Engineer: What surface does this antibody Fv cover on its target, an N-acetyltransferase domain-containing protein?

The target sequence is: MSTLVEDNPAKHRFEILIDDALAGFTAYLARGEVLVFTHTEVDRSFQGKGVGSALMRETLDQIRARGTKVVPQCPFMAAFIDKHPEYADLVADLP

The starting heavy chain (HC) and light chain (LC) are: VH: EVQLVQSGAEVKKPGSSVKVSCKASGGTFSNFAISWVRQAPGQGLEWMGVISLRFDMINYAQKFQGRVTITADESTSTAYMELSSLRSEDTAVYYCARAKYPYGAFDSWGQGTLVTVSS VL: NFMLTQPHSVSESPGKTVTISCTRSSGKILYSIVQWYQQRPGSAPTTVIYEDDKRPSGVPDRFSGSIDSSSNSASLTISGLKTEDEADYYCQSWDSSVYEYVFGGGTKLTVL

Folding the sequences together gives this model.
């Protein structure tokens, strides 16, 4: 079983592939130096298998590596960050 | 095409409750996020809450917490909004609205249901 | 949480251009996702702009949306005004901190 999370800039989303099948995505809008995450979906055939959490973790790890920030408008990402405060520093400053 | 058809107008006394229905057609109801939005006479739009079966999510606006209950019956493709402890200020047109996900834009609206609260 | 402030009314002549503003009271509009709804008298609202600047199918391209970071506002611009554009217009965003939709107060557009 292979798991890959990668940015798809043409579709404005990070995708999670399991055995080369698209299993879910988290969509964003680029706003200056920040990615505003708008919507997260996990395919029904992959729900309940930790795919959503893997998508969130790998996406945020790649964002940290890039040195960018997020705005979690998507409640799935917002809830994930609440539960995983090691990612709280990635949230863009709200003046 | 998604269509939303609401129950008819109601006249209520203060202190009572109202339950408005919103029947959906033209799609897979379990994938809809249904919000309720009201509009008092001469005033703007006010969001009340949302239900989504697919996302296992029910959220209410803080203003209505404790007075509003939103439910859905998948077998009839119908969402319901119940507002309790009615006051004259609750006189409004109540709309249901559909989004593809619970925080997305509304892309279909019901025709509205006038609820009048008078003594 | 935040408020969205719109002018109460705007008016302009047929064929001209009007801009309706939507100012966010706290936090950055740049980080918001803004929708615009049109409501003609006696009718339910319809969507004219979603995700700041995107038009649903069937909405004419004379409707456009934009974001201005310096004024902390979103704008709906309607060019080539027609009498059928006379309506109330509402901006709207999602507040992810409290999981609520927020509507602006609405703007009455009169086409004279």
């Amino acid at each position: 079983m292979s798991t890959l999370v990668e940015d798809n800039p043409a579709k404005h989303r990070f995708e999670i592939l399991i055995d080369d099948a698209l299993a879910g995505f988290t969509a964003y809008l680029a706003r200056g130096e920040v990615l505003v995450f708008t919507h997260t979906e996990v395919d029904r055939s992959f729900q309940g298998k930790g795919v959503g959490s893997a998508l969130m973790r790998e996406t945020l790890d790649q964002i940290r590596a890039r040195g960018t920030k997020v705005v979690p408008q998507c409640p799935f990402m917002a809830a994930f960050i609440d539960k995983h405060p090691e990612y709280a520093d990635l949230v863009a400053d709200l003046p | 095409e998604v269509q939303l058809v609401q129950s008819g107008a109601e006249v209520k006394k203060p202190g009572s409750s109202v339950k408005v229905s919103c029947k959906a057609s033209g799609g897979t109801f379990s994938n809809f996020a249904i919000s309720w939005v009201r509009q008092a006479p001469g005033q703007g739009l006010e969001w009340m809450g949302v239900i989504s079966l697919r996302f296992d999510m029910i959220n209410y606006a803080q203003k209505f917490q404790g007075r509003v209950t939103i439910t859905a019956d998948e077998s009839t493709s119908t969402a319901y909004m119940e507002l309790s402890s009615l006051r004259s200020e609750d006189t409004a047109v109540y709309y249901c609205a559909r989004a593809k996900y619970p925080y997305g834009a509304f892309d279909s609206w019901g025709q509205g249901t006038l609820v009048t609260v008078s003594s | 949480n935040f408020m969205l402030t719109q002018p109460h009314s705007v008016s302009e002549s047929p064929g001209k251009t009007v801009t309706i503003s939507c100012t966010r009271s706290s936090g950055k509009i740049l980080y918001s996702i803004v929708q615009w709804y049109q409501q003609r008298p006696g009718s339910a609202p319809t969507t004219v702009i979603y995700e700041d600047d995107k038009r649903p199918s069937g909405v004419p391209d004379r409707f456009s949306g934009s974001i201005d970071s310096s004024s902390n506002s979103a704008s709906l611009t309607i060019s080539g005004l027609k009498t059928e554009d006379e309506a109330d217009y509402y901006c709207q965003s999602w507040d992810s901190s409290v999981y609520e939709y927020v509507f602006g107060g609405g703007t009455k557009l009169t086409v004279l």

Analyst: It covers a patch of strands with neighboring loops and helices, where hydrophobic side chains lie between charged ones. Every structure and outcome here is computed rather than measured. Numbering runs sequentially along each chain.

The HC meets the target around His39, Glu41 and Arg44, while the LC covers target Arg31, Val34, Val71 and Gln73. Both chains touch target Pro75. Each step builds on the best design so far, the parent sequence.

Engineer: What happens with HC Phe55→Leu, HC Tyr103→Arg and LC Ser32→Asp together?

Analyst: The combination is predicted to be deleterious, so the parent sequence stays. HC Tyr103, in CDR-H3, rests against target Thr38, His39, Cys74 and Pro75 and hydrogen-bonds to the Thr40 backbone. HC Phe55 only grazes target Thr40, and the LC Ser32 backbone bonds to target Arg31. Arginine may replace the ring's packing poorly, but the variant has no reliable pose, and no single change can be blamed.

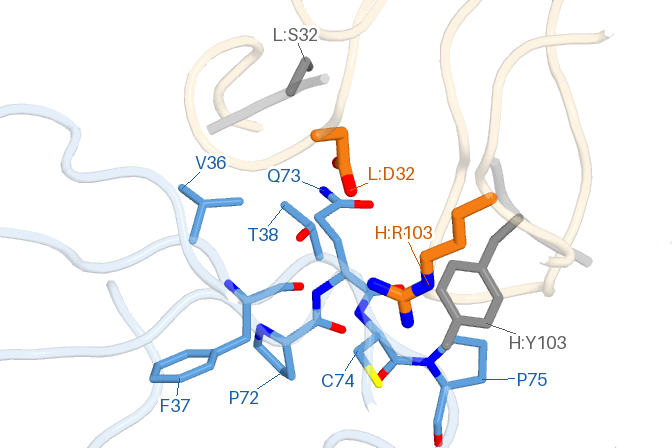
HC Tyr103→Arg and LC Ser32→Asp are laid onto the parent's pose, with old side chains gray, new ones orange and target residues, including Thr38, Gln73 and Pro75, blue. Each close-up shows one of several predicted models, with close polar atoms joined by dashes; the discussion ignores those that don't recur across predictions.

Engineer: And LC Ser32→Trp alone?

Analyst: That variant is predicted to bind more weakly and is dropped. This CDR-L1 serine bonds to target Arg31 through its backbone, which tryptophan also has, so the trouble may be bulk. The variant's placement is too uncertain to confirm that.

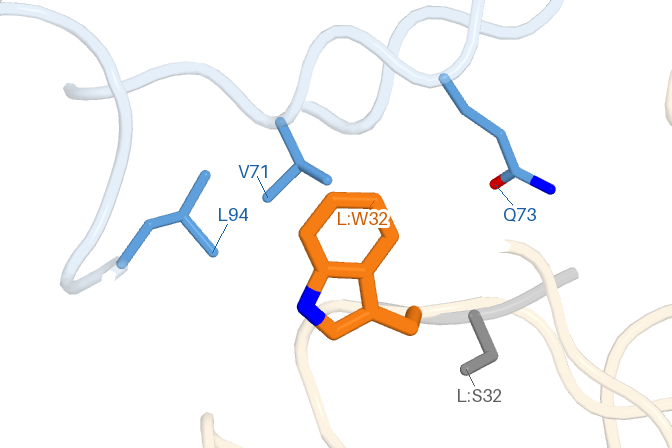
LC Ser32→Trp is shown with target Val71, Gln73 and Leu94.

Engineer: What does HC Arg54→Phe do?

Analyst: It is predicted to be deleterious, and arginine stays. In CDR-H2, it forms a salt bridge with target Glu41. No dependable pose emerges for phenylalanine, but it plausibly suffers from giving up that bridge while offering no polar group in return.

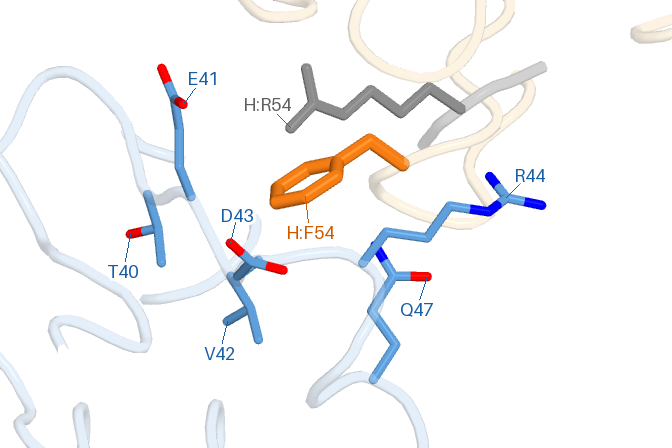
HC Arg54→Phe is shown with target Glu41, Val42, Arg44 and Gln47.

Engineer: How about HC Tyr101→Leu with LC Ser96→Arg?

Analyst: Weaker binding is predicted, so neither is kept. HC Tyr101, in CDR-H3, lies against target His39. LC Ser96, in CDR-L3, bonds to the target's Pro72 backbone and touches Gln73. The new contacts are unresolved, and either the lost ring or the long, charged arginine could be responsible.

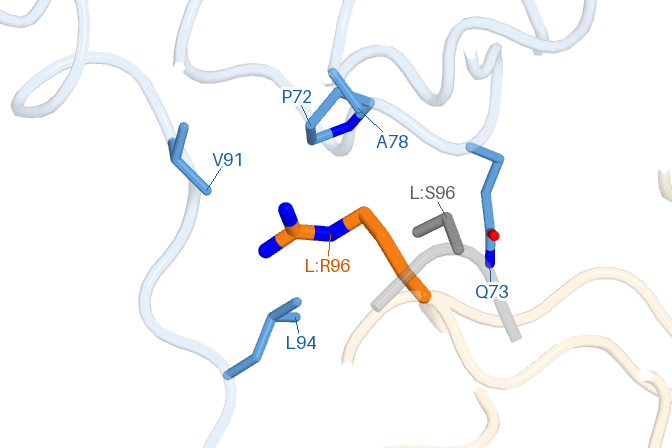
LC Ser96→Arg is shown with target Pro72, Gln73 and Val91.

Engineer: What comes of LC Tyr31→Trp?

Analyst: The change is predicted to be deleterious and is set aside. This CDR-L1 tyrosine sits on a hydrophobic patch formed by target Val34, Val71 and Ala92. Tryptophan is aromatic too, which suggests that size and shape matter here, although the variant cannot be placed with confidence.

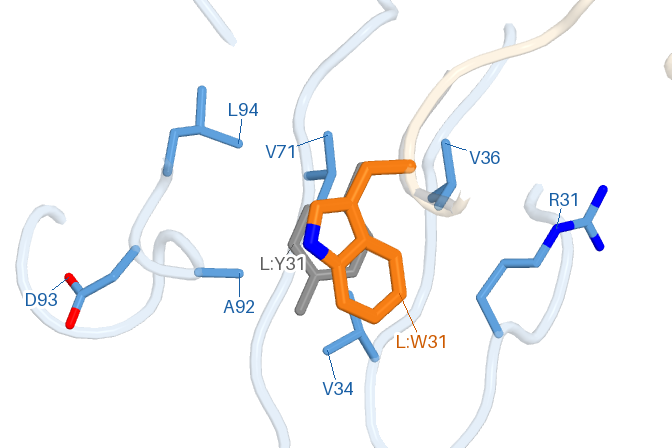
LC Tyr31→Trp is shown with target Val34, Val71 and Ala92.

Engineer: Suppose the step combines HC Asn31→Trp, HC Tyr103→Phe and LC Ser32→Gln.

Analyst: Then the Fv is predicted to bind more weakly, and the parent sequence stands. HC Asn31, in CDR-H1, hydrogen-bonds to target Arg44, which tryptophan may not manage. Phenylalanine lacks the hydroxyl that probably links HC Tyr103 to the target's Thr40 backbone, and glutamine enlarges LC position 32. Without a trustworthy pose or separate variants, these remain possibilities.

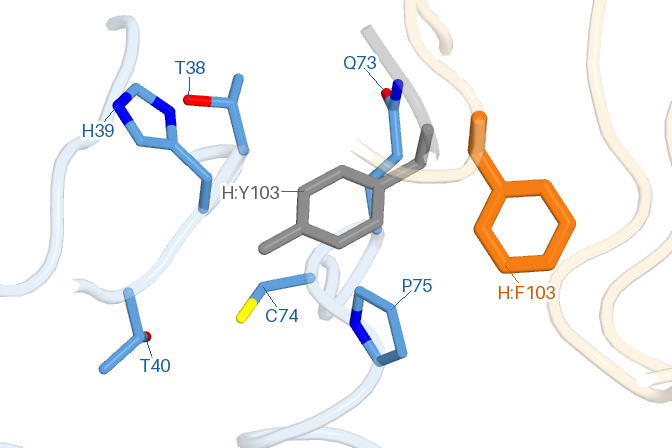
HC Tyr103→Phe is shown with target Thr38, His39, Thr40 and Pro75.

Engineer: What about LC Tyr31→Pro with LC Asp52→Pro?

Analyst: This pair is predicted to be deleterious and goes no further. It removes both the ring on the hydrophobic patch and the CDR-L2 carboxylate that forms a salt bridge with target Arg31. Prolines could also distort the loops, though how this variant sits is unclear.

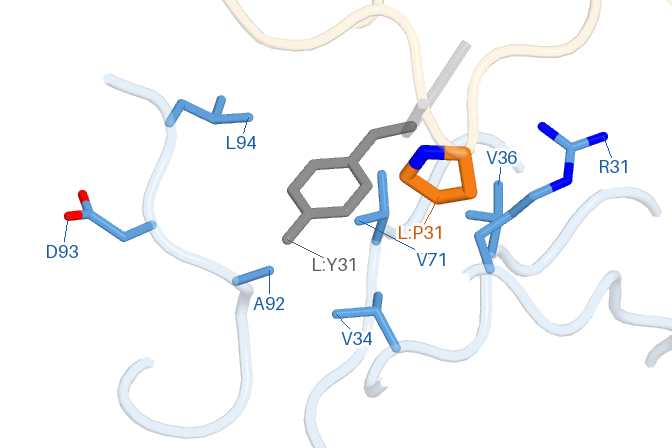
LC Tyr31→Pro is laid onto the parent's pose beside target Arg31, Val34, Val71 and Ala92.

Engineer: And LC Ser96→Tyr with LC Ser97→Thr?

Analyst: That variant is predicted to bind far more tightly and becomes the parent sequence. LC Tyr96 gives up serine's backbone-directed hydrogen bond but spreads across target Val71, Pro72 and Gln73. Neither residue at LC position 97 makes a lasting contact here. The broad ring is the likelier contributor, though the changes are not separated. The gain comes despite HC Tyr103 leaving target Thr38, and LC Leu30 and Ser32 losing their backbone bonds to target Arg31.

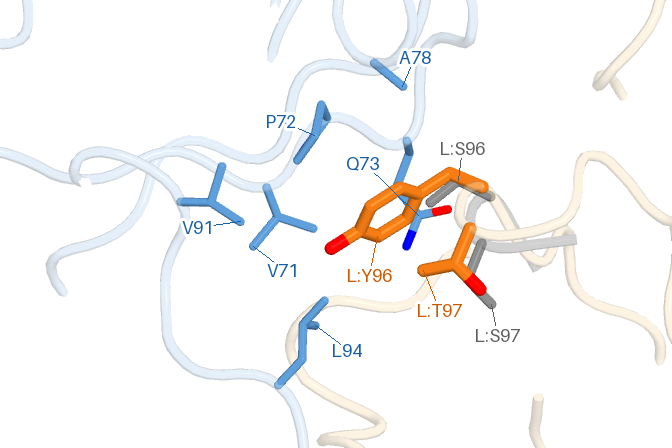
LC Ser96→Tyr and LC Ser97→Thr are shown with target Val71, Pro72 and Gln73.

Engineer: From there, what do LC Ile33→Thr and LC Tyr96→Asn do?

Analyst: They are predicted to be deleterious together and are discarded. LC Ile33, in CDR-L1, presses against target Thr38 and Gln73, whereas threonine only brushes Leu29 and Gln73. LC Asn96 retains only target Val71. Elsewhere, LC Glu51 gains target Leu29, while hydrogen bonds from HC Asn31 to target Arg44 and from LC Tyr31 to target Gln73 disappear. The smaller, polar side chains seem to cover this surface less well.

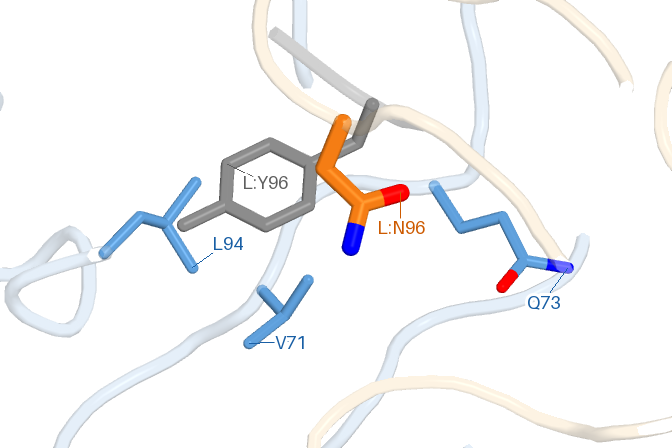
LC Tyr96→Asn is shown with target Val71, Gln73 and Leu94, with the old binder laid onto the new pose.

Engineer: How does LC Tyr31→Asp fare?

Analyst: It is predicted to bind far more weakly, so tyrosine stays. In the parent sequence, that residue covers target Val34, Val71 and Ala92, and its backbone bonds to Gln73. The variant has no settled pose, but a short, charged side chain is probably costly to bury against nonpolar residues.

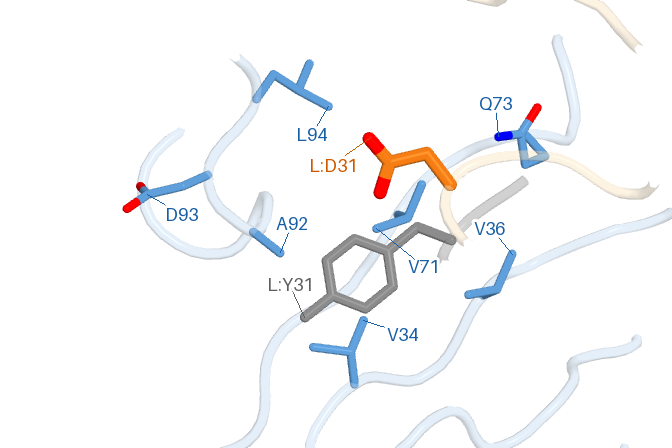
LC Tyr31→Asp is laid onto the parent's pose beside target Val34, Val71, Gln73 and Ala92.

Engineer: What about HC Arg54→Tyr?

Analyst: This change is predicted to be beneficial and is carried forward. Arginine pairs with target Glu41 but also lies near the positive charge of target Arg44. Tyrosine instead hydrogen-bonds to the target's Val42 backbone and leans on Gln47, although HC Asn31 loses its bond to Arg44. Relieving repulsion may help, but phenylalanine also removes the charge and fares worse in the earlier parent sequence. That points to a role for the hydroxyl.

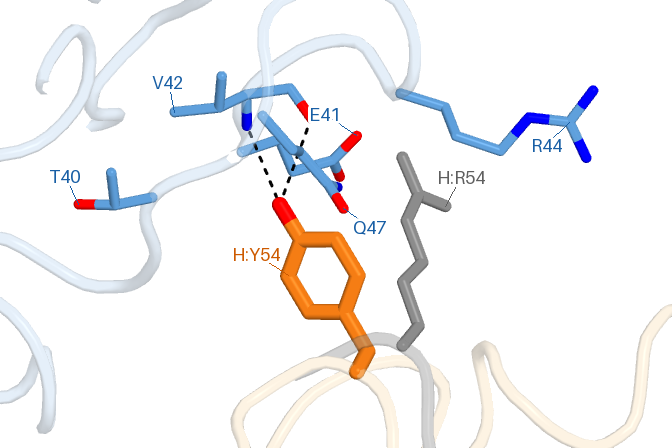
HC Arg54→Tyr is shown with target Glu41, Val42, Arg44 and Gln47.

Engineer: And HC Phe55→Tyr with LC Tyr99→Leu?

Analyst: The prediction is weaker binding, so both are left out. In CDR-L3, LC Tyr99 contacts target Pro75 and Ala78 and hydrogen-bonds to Asp82 and the Ala79 backbone. Leucine keeps only Pro75, and LC Trp94 loses a bond to target Gln73 and contact with Cys74. In CDR-H2, HC Tyr55 gains packing and a hydrogen bond at target Thr40, where phenylalanine has no stable contact, and HC Tyr103 packs more widely. The LC losses appear to outweigh the HC gains.

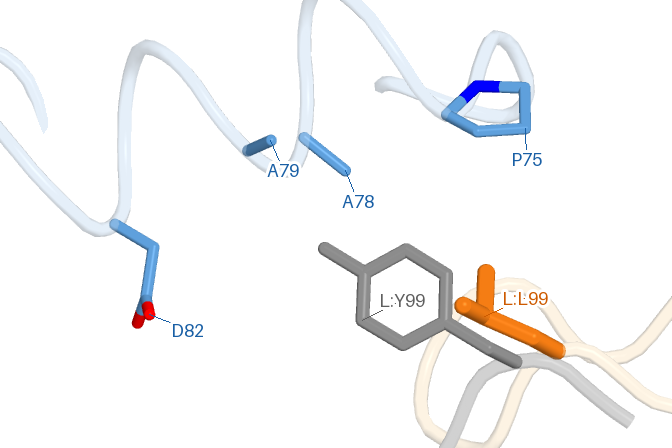
LC Tyr99→Leu is shown with target Pro75, Ala78, Ala79 and Asp82.

Engineer: What happens with HC Lys100→Pro, LC Trp94→Leu and LC Tyr99→Phe?

Analyst: Together they are predicted to be beneficial, and all enter the parent sequence. LC Trp94 spans target Gln73, Cys74 and Pro75 and hydrogen-bonds to Gln73, whereas leucine simply touches Gln73. LC Phe99 loses tyrosine's hydrogen bonds but covers that whole stretch plus Ala78, perhaps using room that tryptophan vacates. HC position 100 makes no persistent contact either way, so any effect there is presumably indirect.

Nearby, HC Tyr101 gains target Thr38, LC Ile33 trades target Thr38 and Gln73 for Leu29, LC Glu51 also reaches Leu29, and HC Met57 leaves target Pro75. No change earns the credit alone.

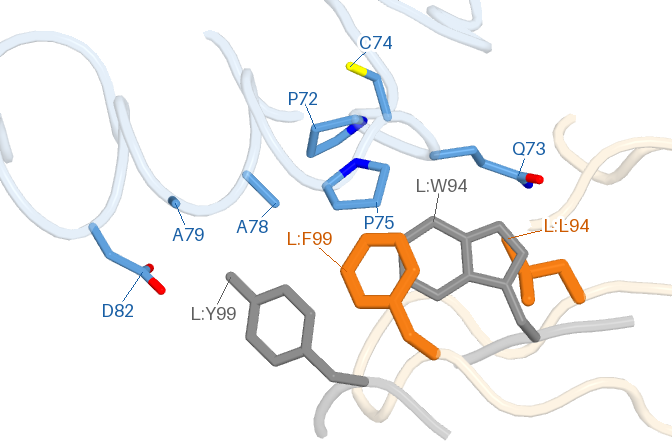
LC Tyr99→Phe and LC Trp94→Leu are shown with target Gln73, Cys74, Pro75 and Ala78.

Engineer: How about HC Tyr103→Phe, LC Gly27→Arg and LC Thr97→Ser?

Analyst: This step is predicted to be neutral, leaving the parent sequence as it is. Either ring at HC position 103 rests on target Pro75, which HC Met57 now touches again. LC Arg27, in CDR-L1, reaches target Asp93 and Pro95, which glycine does not, while LC Ser97 loses the contact that threonine now has with Pro95. These effects may cancel, or each may be small.

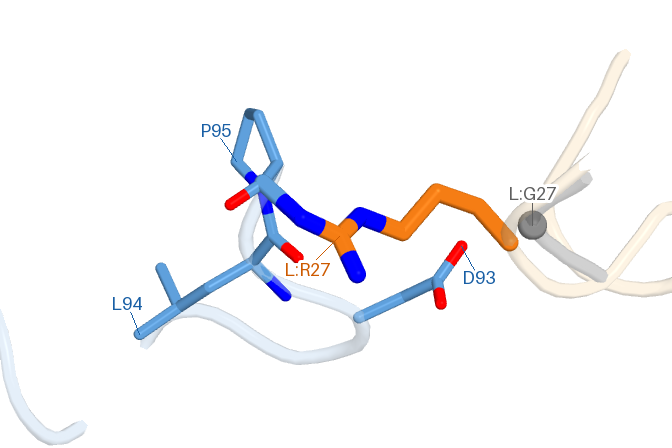
LC Gly27→Arg is shown with target Asp93, Leu94 and Pro95.

Engineer: And HC Tyr101→Phe?

Analyst: Predicted binding is about the same, so tyrosine stays. Both rings lie against target Thr38 and His39, suggesting that the hydroxyl adds little. HC Phe55 also picks up target His39, without evident benefit.

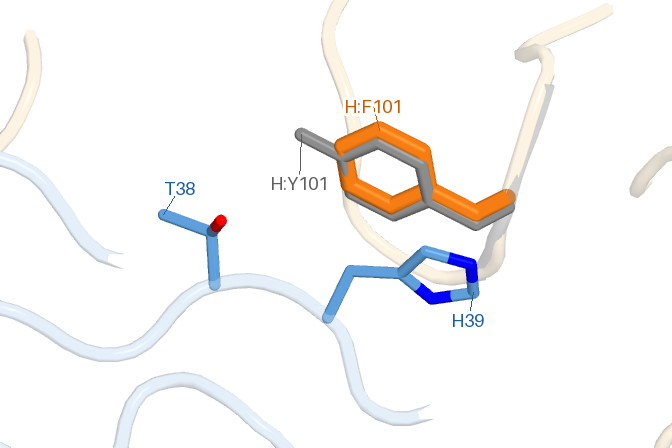
HC Tyr101→Phe is shown with target Thr38 and His39.

Engineer: Which design comes out best overall?

Analyst: The one carrying HC Arg54→Tyr and Lys100→Pro with LC Trp94→Leu, Ser96→Tyr, Ser97→Thr and Tyr99→Phe. It is predicted to bind far more tightly than the start, with a confidently modelled interface.

Its sequence is: VH: EVQLVQSGAEVKKPGSSVKVSCKASGGTFSNFAISWVRQAPGQGLEWMGVISLYFDMINYAQKFQGRVTITADESTSTAYMELSSLRSEDTAVYYCARAPYPYGAFDSWGQGTLVTVSS VL: NFMLTQPHSVSESPGKTVTISCTRSSGKILYSIVQWYQQRPGSAPTTVIYEDDKRPSGVPDRFSGSIDSSSNSASLTISGLKTEDEADYYCQSLDYTVFEYVFGGGTKLTVL

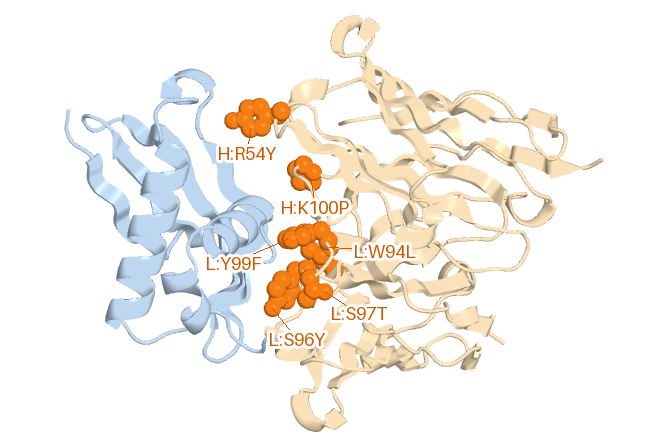
The whole final complex is shown with the target pale blue, the binder pale orange and side chains that differ from the start as orange spheres.

Engineer: So what does this target want from a binder?

Analyst: The predictions favor well-fitted aromatic rings: LC Tyr31 on target Val34, Val71 and Ala92, LC Tyr96 along target Val71 to Gln73, and LC Phe99, accompanied by the smaller Leu94, around target Pro75. HC positions 101 and 103 supply rings against target His39 and Pro75, and their hydroxyls look dispensable in the best design. Among polar contacts, the predictions favor HC Tyr54 bonding to the target's Val42 backbone and Gln47, and they retain LC Asp52 opposite target Arg31.

They disfavor aspartate or tryptophan at LC position 31, tryptophan at LC position 32 and phenylalanine at HC position 54. Less certainly, because those changes come in groups, they also argue against replacing the rings at HC positions 101 and 103 or LC positions 96 and 99 with nonaromatic side chains.